The binder covers a surface of strands and loops, mixing hydrophobic and charged side chains, on an arrestin-like N-terminal domain-containing protein from Planctomycetota. All structures and binding outcomes here are computed, and none comes from an experiment.

Target sequence: MIQIKIENEASVFTPGDQINGVVHWSDLTGDSLEVRLIWFTIGKGDRDFELVATHRVVSYGPSGSERFQFEAPRRPQSFSGKLISLQWAIEAIVFPDQDAARVDLVISNSGQEINIAESSE

Starting 84-residue minibinder: ELLDKRIFRAINGPDGTLYEAYIEYEKDGKEYAIANLVFPANEDGTPNWDDAGNFVLVDLDTDESVIVYKDDPRYEELLEIAKQ

The two are predicted to dock like this:
Amino acid sequence: MIQIKIENEASVFTPGDQINGVVHWSDLTGDSLEVRLIWFTIGKGDRDFELVATHRVVSYGPSGSERFQFEAPRRPQSFSGKLISLQWAIEAIVFPDQDAARVDLVISNSGQEINIAESSE
Amino acid sequence: ELLDKRIFRAINGPDGTLYEAYIEYEKDGKEYAIANLVFPANEDGTPNWDDAGNFVLVDLDTDESVIVYKDDPRYEELLEIAKQ
């Protein structure tokens, strides 16, 4: 079991904010556990993806918990577009099994997902 | 000044490719985004900007946005910013 908890249950950040959290795990079998800051696209086309930052768990064992901290990047911003959306996330993943947990984030200048007007006929 | 430019392959299949672009730029000390900019690929896979549809201009300071139609007097200027 892997669980990620973000401080104050925050899910929206502006560039330069500190993203503070704790990863909890139990009954894991594997060699290592990483916590990653990523963005990816959601849509029907190519899945674009970037691993922006990594926290390798120092005191890994079958069970435990560990704090992590990332700085919210300036770009790209979270958005919901016409055909695709761009979403940020924290992902904790065990290797080599690749069991994972994920928490979705919004990172934008305003502290909200960008409000994009929709066309109407 | 161009601040960020992302072009994504939003649809890629046997019937062709559609790109979607997201561009941030600065003008006169204000930041804007050009969003929902969708266009097909040329035969060589490069962007066919001439066949772009309507898109959206976002004021990043206020998060307000407006649709920019092809007959908008700003359309060609904004498209040229996106093509940089």
């Amino acid at each position: 079991m892997i669980q990620i908890k973000i401080e104050n249950e925050a899910s929206v950040f502006t560039p330069g904010d500190q993203i503070n959290g704790v990863v909890h795990w139990s009954d894991l079998t594997g060699d290592s556990l990483e916590v990653r800051l990523i963005w990816f696209t959601i849509g029907k086309g190519d899945r674009d993806f970037e691993l922006v930052a990594t926290h390798r768990v120092v005191s890994y064992g079958p069970s435990g918990s560990e704090r992590f901290q990332f700085e919210a990047p300036r770009r790209p911003q979270s958005f919901s577009g016409k055909l695709i959306s761009l979403q940020w996330a924290i992902e904790a993943i065990v290797f080599p099994d690749q069991d994972a947990a994920r928490v979705d984030l919004v990172i934008s200048n305003s502290g909200q997902e960008i409000n994009i007007a929709e066309s109407s006929e | 000044e161009l601040l960020d430019k992302r072009i994504f392959r939003a649809i890629n299949g046997p019937d062709g490719t559609l790109y979607e672009a997201y561009i941030e730029y600065e003008k006169d000390g204000k930041e804007y985004a050009i969003a929902n900019l969708v266009f097909p690929a040329n035969e060589d896979g490069t962007p066919n900007w001439d066949d772009a549809g309507n898109f959206v201009l976002v004021d990043l300071d206020t998060d307000e946005s407006v649709i920019v139609y092809k007959d908008d007097p700003r359309y060609e200027e904004l498209l040229e910013i996106a093509k940089q």

Each step makes one or more swaps in the binder and is compared with the working design, the best one so far.

What do E20L, L60M and D63N do together? Binder E20, on strand 2, hydrogen-bonds to the target backbone at K82, L83 and I84. Loop residue L60 grazes target Q77 and I114, and D63, on strand 5, bonds to target S110.

Predicted affinity rises greatly, and all three swaps are kept. L20 nestles against target F79, I84 and I116, M60 rests on Q77 and I114, and N63 bonds to target Q112 and the E113 backbone. Leucine probably suits this hydrophobic patch better than a charge does, though no swap can be credited alone.

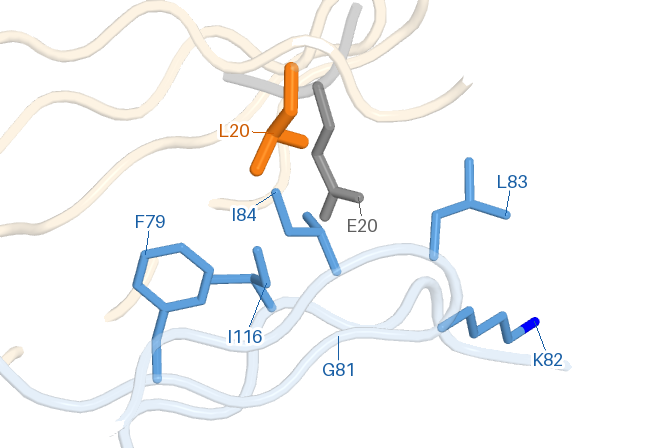
E20L beside target F79, K82, L83, I84 and I116, with the old side chain gray, the new one orange and target residues blue. These views use one predicted model apiece and draw its polar contacts as dashes; the text follows the consensus of the predictions, so the two can differ.

How does E31Q fare? Binder E31, on strand 3, forms a salt bridge with target R75 and a hydrogen bond with target N109.

The variant is expected to be a much weaker binder and is dropped. Q31 only brushes those partners. Glutamine is similar in size but neutral, so the negative charge appears to matter.

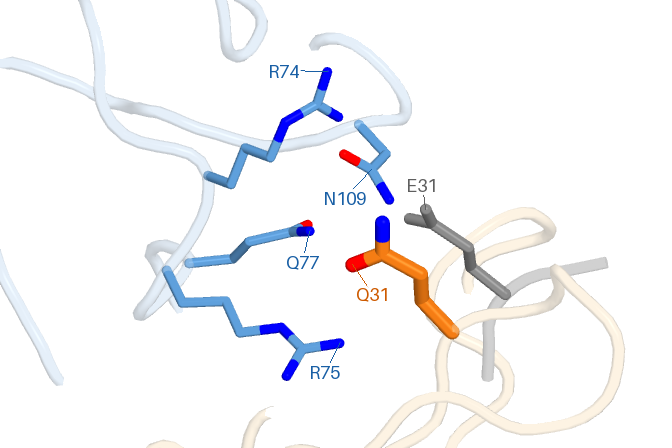
E31Q with target R74, R75, Q77 and N109.

What about D4T, R6F and N12L, all on strand 1? D4 leans on target R75, R6 pairs with target E50 and touches P76, and N12 skims target G45 and D46.

Predicted affinity falls, so the working design stands. T4 still meets R75, F6 lies against target W39 and P76, and L12 finds no lasting partner. The aromatic contact may not repay the lost salt bridge.

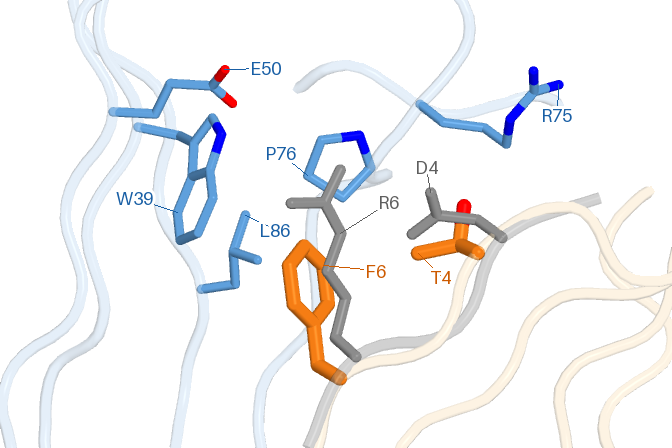
R6F and D4T near target W39, E50, R75 and P76.

What follows from F8E, R9Q and D61S? Binder F8, on strand 1, sits among target W39, T41, D48, F79 and I84. R9 holds target D46 through backbone pairing and a salt bridge, and loop residue D61 bonds to target N109.

The set is predicted to be severely damaging and is discarded. The binder cannot be placed reliably, so its new contacts are unknown. Putting a charge in F8's largely hydrophobic site is one plausible cause.

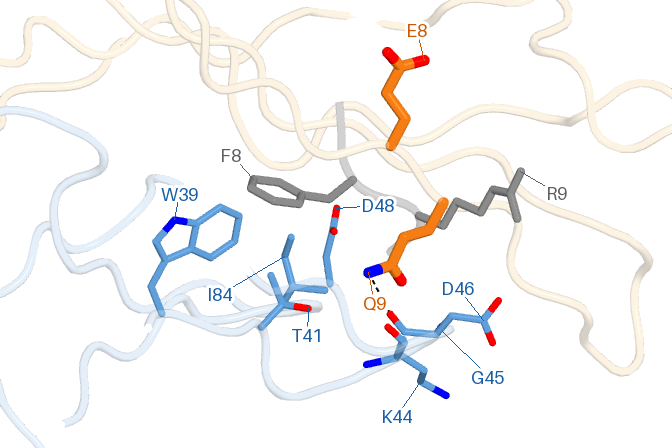
F8E and R9Q with target W39, T41, D46, D48 and I84.

Where do L3I, E24T and L37A lead? Binder L3 touches target R75, while E24, on strand 2, salt-bridges R75 and bonds to the target's Q77 backbone. L37, on strand 3, contacts target L83.

The modelled interface deteriorates badly, and the swaps are dropped. No dependable binding arrangement emerges, perhaps because threonine lacks the reach and charge to engage R75.

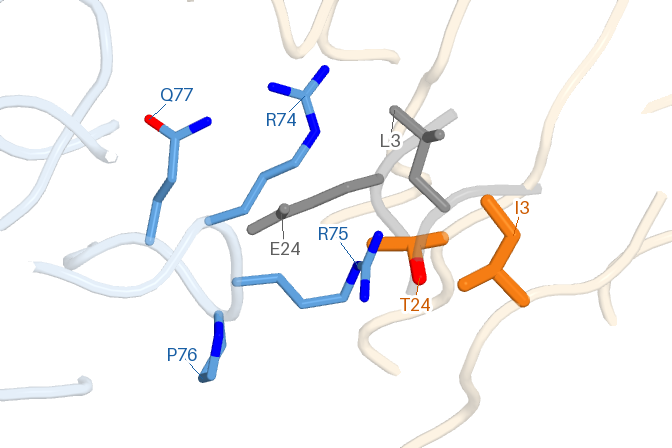
E24T and L3I beside target R74, R75, P76 and Q77.

What happens with R9H, N12H and L20I? Binder R9 pairs with target D46, N12 lightly touches target G45 and D46, and L20 covers target F79, I84 and I116.

Predicted affinity falls steeply, and nothing is kept. H9 bonds to target T41 and the K44 and D46 backbone, H12 bonds to D46, and I20 meets target L83 and I84. The new hydrogen bonds may not offset losing the salt bridge and leucine's packing against F79 and I116.

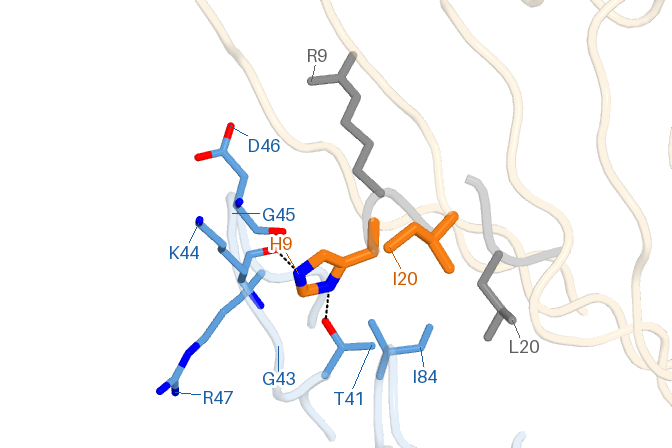
R9H and L20I with target T41, K44, D46 and I84.

What does S65K do on its own? Binder S65, on strand 5, makes only glancing contact with target N115.

The swap is predicted to be advantageous and joins the working design. K65 hydrogen-bonds to the N115 side chain and the target backbone at N115 and A117, while binder N63 gains a bond to target S110. Lysine's length probably brings this loop within easier reach.

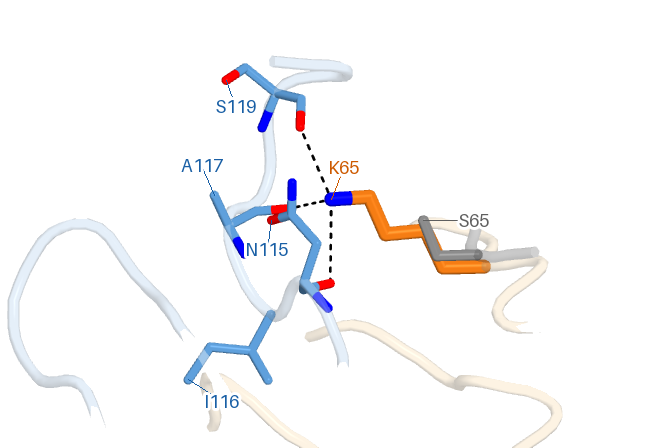
S65K alongside target N115, I116, A117 and S119.

How does the complex respond to E31K and D61G? Binder E31 pairs with target R75, and both E31 and D61 bond to target N109.

The pair is predicted to destabilize the complex greatly and is rejected. The binder's position becomes uncertain. Lysine would likely repel R75, and glycine has no side chain to offer N109.

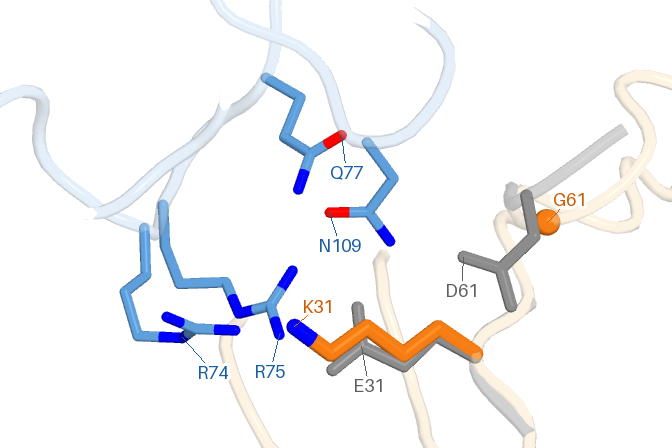
E31K and D61G, laid onto the earlier design's pose, with target R75 and N109.

What comes of R9K and M60I? Binder R9 has its backbone bond and salt bridge to target D46, and M60 lies against target Q77 and I114.

This is expected to be a weaker binder and is set aside. K9 keeps the salt bridge without the backbone bond, and I60 trades I114 for target N109. Either loss could contribute, suggesting that shape matters even when charge and hydrophobicity are preserved.

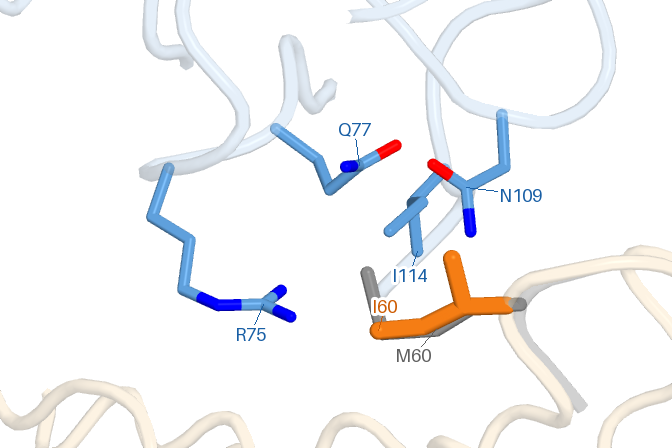
M60I among target R75, Q77, N109 and I114.

And what of N12R alone? Binder N12 has just a faint contact with target G45 and D46.

Predicted affinity falls sharply, so asparagine stays. R12 has no consistent partner. Elsewhere, binder E31 gains a salt bridge to target R74, while binder N63 and K65 lose bonds to target S110 and N115. The local contacts do not explain so large an effect.

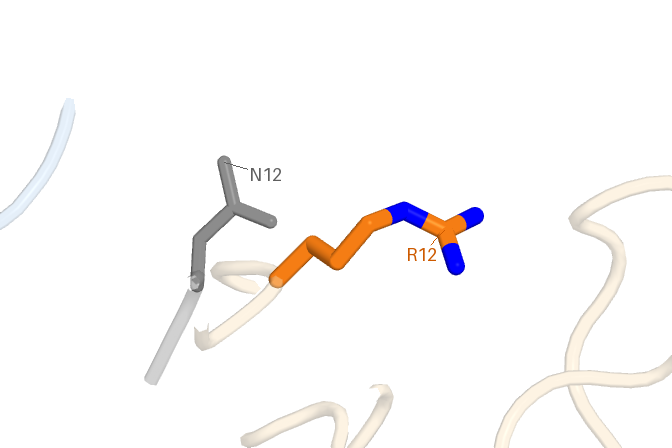
N12R, with the old binder laid onto the new pose and no target residue near enough to draw.

What is the effect of R6E, E24N and A35T? Binder R6 and E24 salt-bridge target E50 and R75 respectively, and A35, on strand 3, touches target I116.

The combination is predicted to be highly damaging and is dropped. No trustworthy placement results. Charge is a likely factor, since E6 would face the acidic E50 and N24 cannot balance R75.

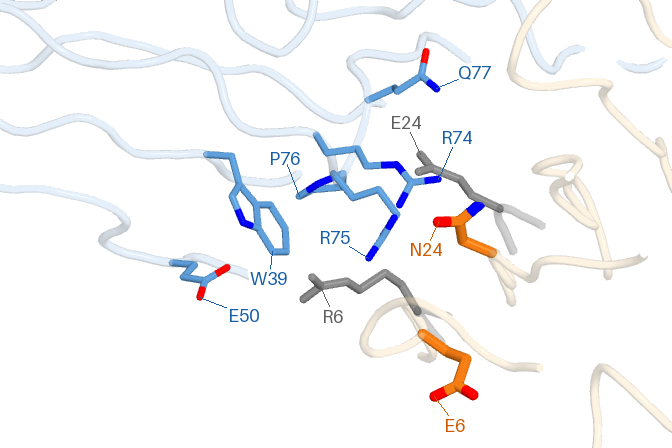
E24N and R6E near target E50, R75, P76 and Q77.

How do I11H and F39H play out? Binder I11, on strand 1, rests on target L83, whereas binder F39, in a loop, has no regular contact with the target.

The modelled interface improves, and both swaps carry forward. H11 pairs backbones with target K44, lies against K44 and G45, and hydrogen-bonds to D46, while H39 remains unengaged. Anchoring strand 1 to this target loop may explain the gain, although neither swap is tested alone.

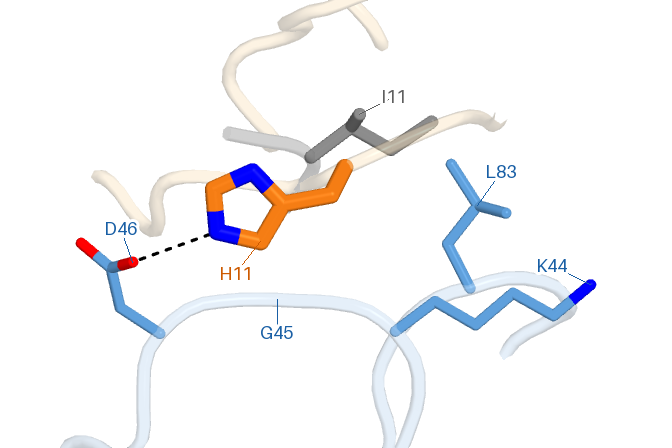
I11H with target K44, G45, D46 and L83.

What do Y22Q, E24L and E31A bring? Binder Y22, on strand 2, covers target F79 and I116, and E24 and E31 both pair with target R75.

The variant is expected to be a far weaker binder and is discarded. Its docking is unresolved. Removing both acids along with an aromatic ring probably undermines charge pairing and hydrophobic packing at once.

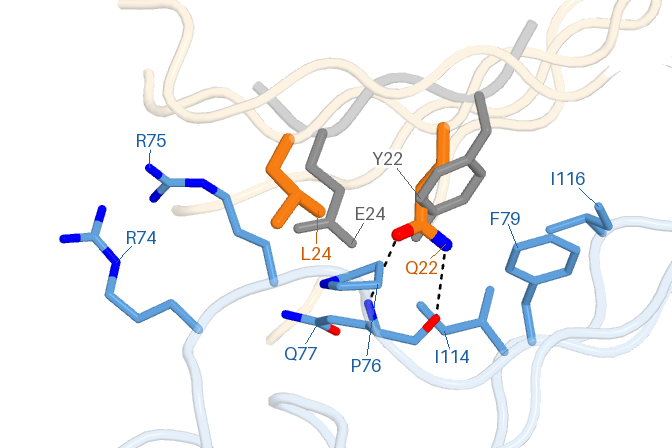
Y22Q and E24L beside target R75, Q77, F79 and I116.

What changes with D4R, H11N and K65T? Binder D4 touches target R75, H11 engages target K44 through D46, and K65 bonds to target N115 and the A117 and S119 backbone.

The modelled interface deteriorates greatly, leaving the working design as it is. R4 has no stable contact, and N11 and T65 only graze their loops. The smaller side chains may fall short, and R4 may be repelled by R75.

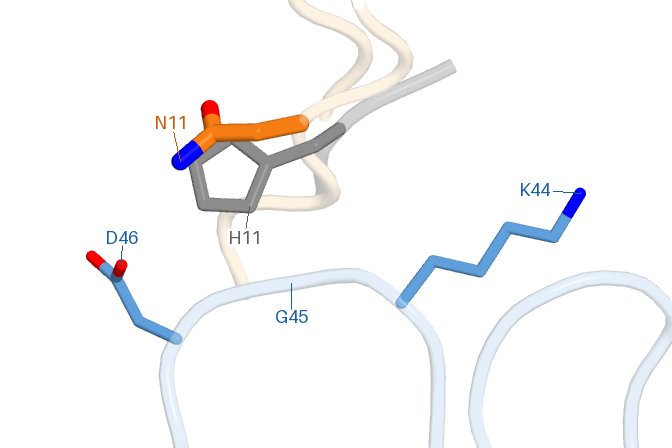
H11N next to target K44, G45 and D46.

How do V56L and K65Q compare with the working design? Binder V56, on strand 4, sits against target I116 and E118, and K65 bonds to the same loop.

Predicted affinity falls a long way, and neither is kept. L56 touches target I116 and S119, Q65 bonds only to the target's N115 backbone, and binder N54 loses its bond to E118. The cause may be a looser hold on this whole stretch.

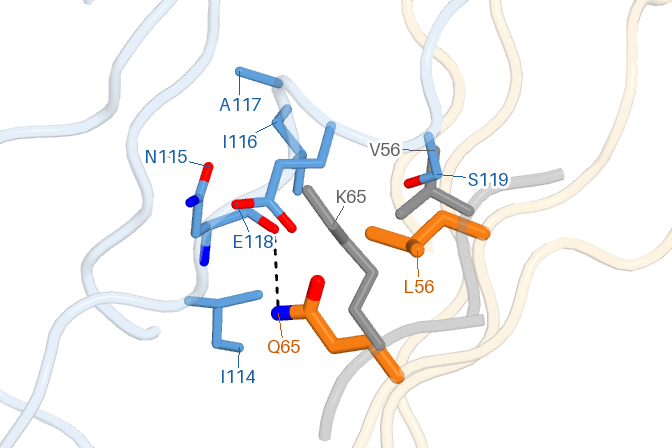
V56L and K65Q along target I114 through S119.

What about V56N by itself? The binder's valine offers a compact nonpolar surface to target I116 and E118.

The swap is predicted to destabilize the complex and is not adopted. N56 still touches I116 and bonds to its backbone, but the E118 contact goes, as does binder K65's bond to target N115. Given the leucine variant too, valine's shape may matter as well as its hydrophobicity.

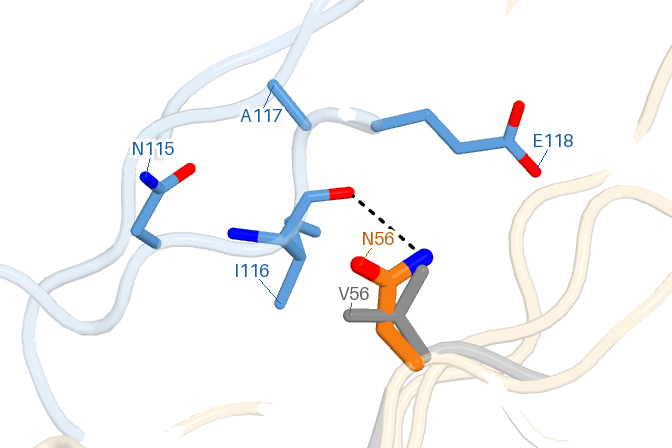
V56N with target N115, I116, A117 and E118.

What results from F8L and E31D? Binder F8 contacts target W39, T41, D48 and F79, and E31 engages target R75 and N109.

Predicted affinity falls, and the swaps are left out. D31 keeps the same partners, while L8 gains target I84 but loses W39. The missing aromatic contact is a reasonable suspect, though the shorter acid may also cost something.

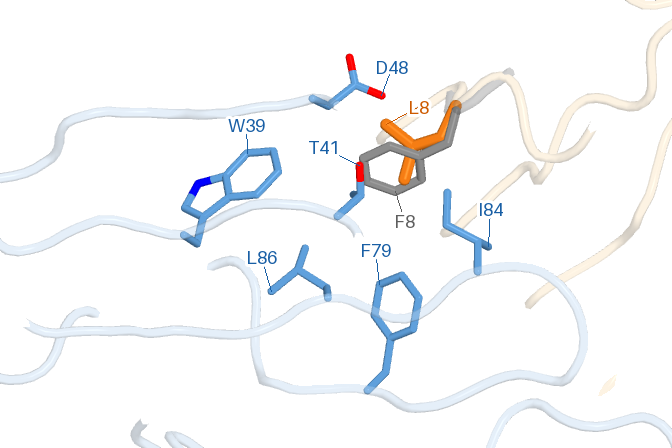
F8L among target W39, T41, D48, F79 and I84.

The best design overall carries I11H, E20L, F39H, L60M, D63N and S65K. It is expected to be a much stronger binder than the start, and its interface is predicted with confidence.

Its sequence: ELLDKRIFRAHNGPDGTLYLAYIEYEKDGKEYAIANLVHPANEDGTPNWDDAGNFVLVDMDTNEKVIVYKDDPRYEELLEIAKQ

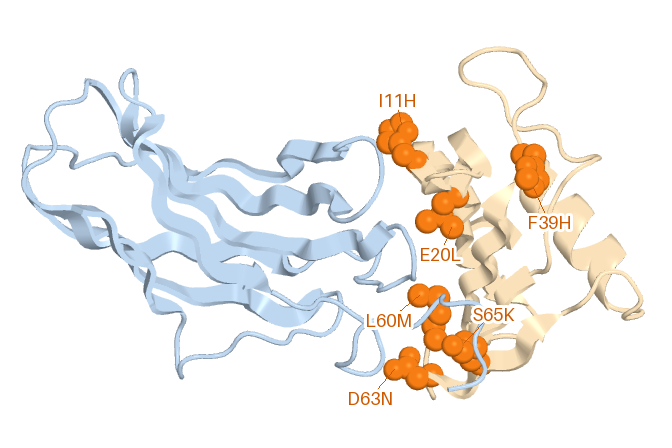
The whole final complex, with the target pale blue, the binder pale orange and side chains that differ from the start as orange spheres.

What, then, does this target want from a binder? The predictions favor acids at binder positions 24 and 31, facing target R75, with the clearest evidence at 31. They favor hydrophobic cover from binder F8, L20 and Y22 across target W39, F79, I84 and I116, with a compact valine at 56 and methionine at 60 beside target I114. Around that patch, they favor arginines at binder positions 6 and 9, near target E50 and D46, histidine at 11 against the target's K44 loop, and a long lysine at 65 reaching target N115 through S119. Many of these preferences are inferred from grouped swaps.

The predictions argue against neutralizing or reversing the paired charges, making the aromatic positions polar, or placing arginine at binder position 12. Even conservative swaps deserve caution, and a new hydrogen bond need not raise predicted affinity when existing contacts are lost along the way.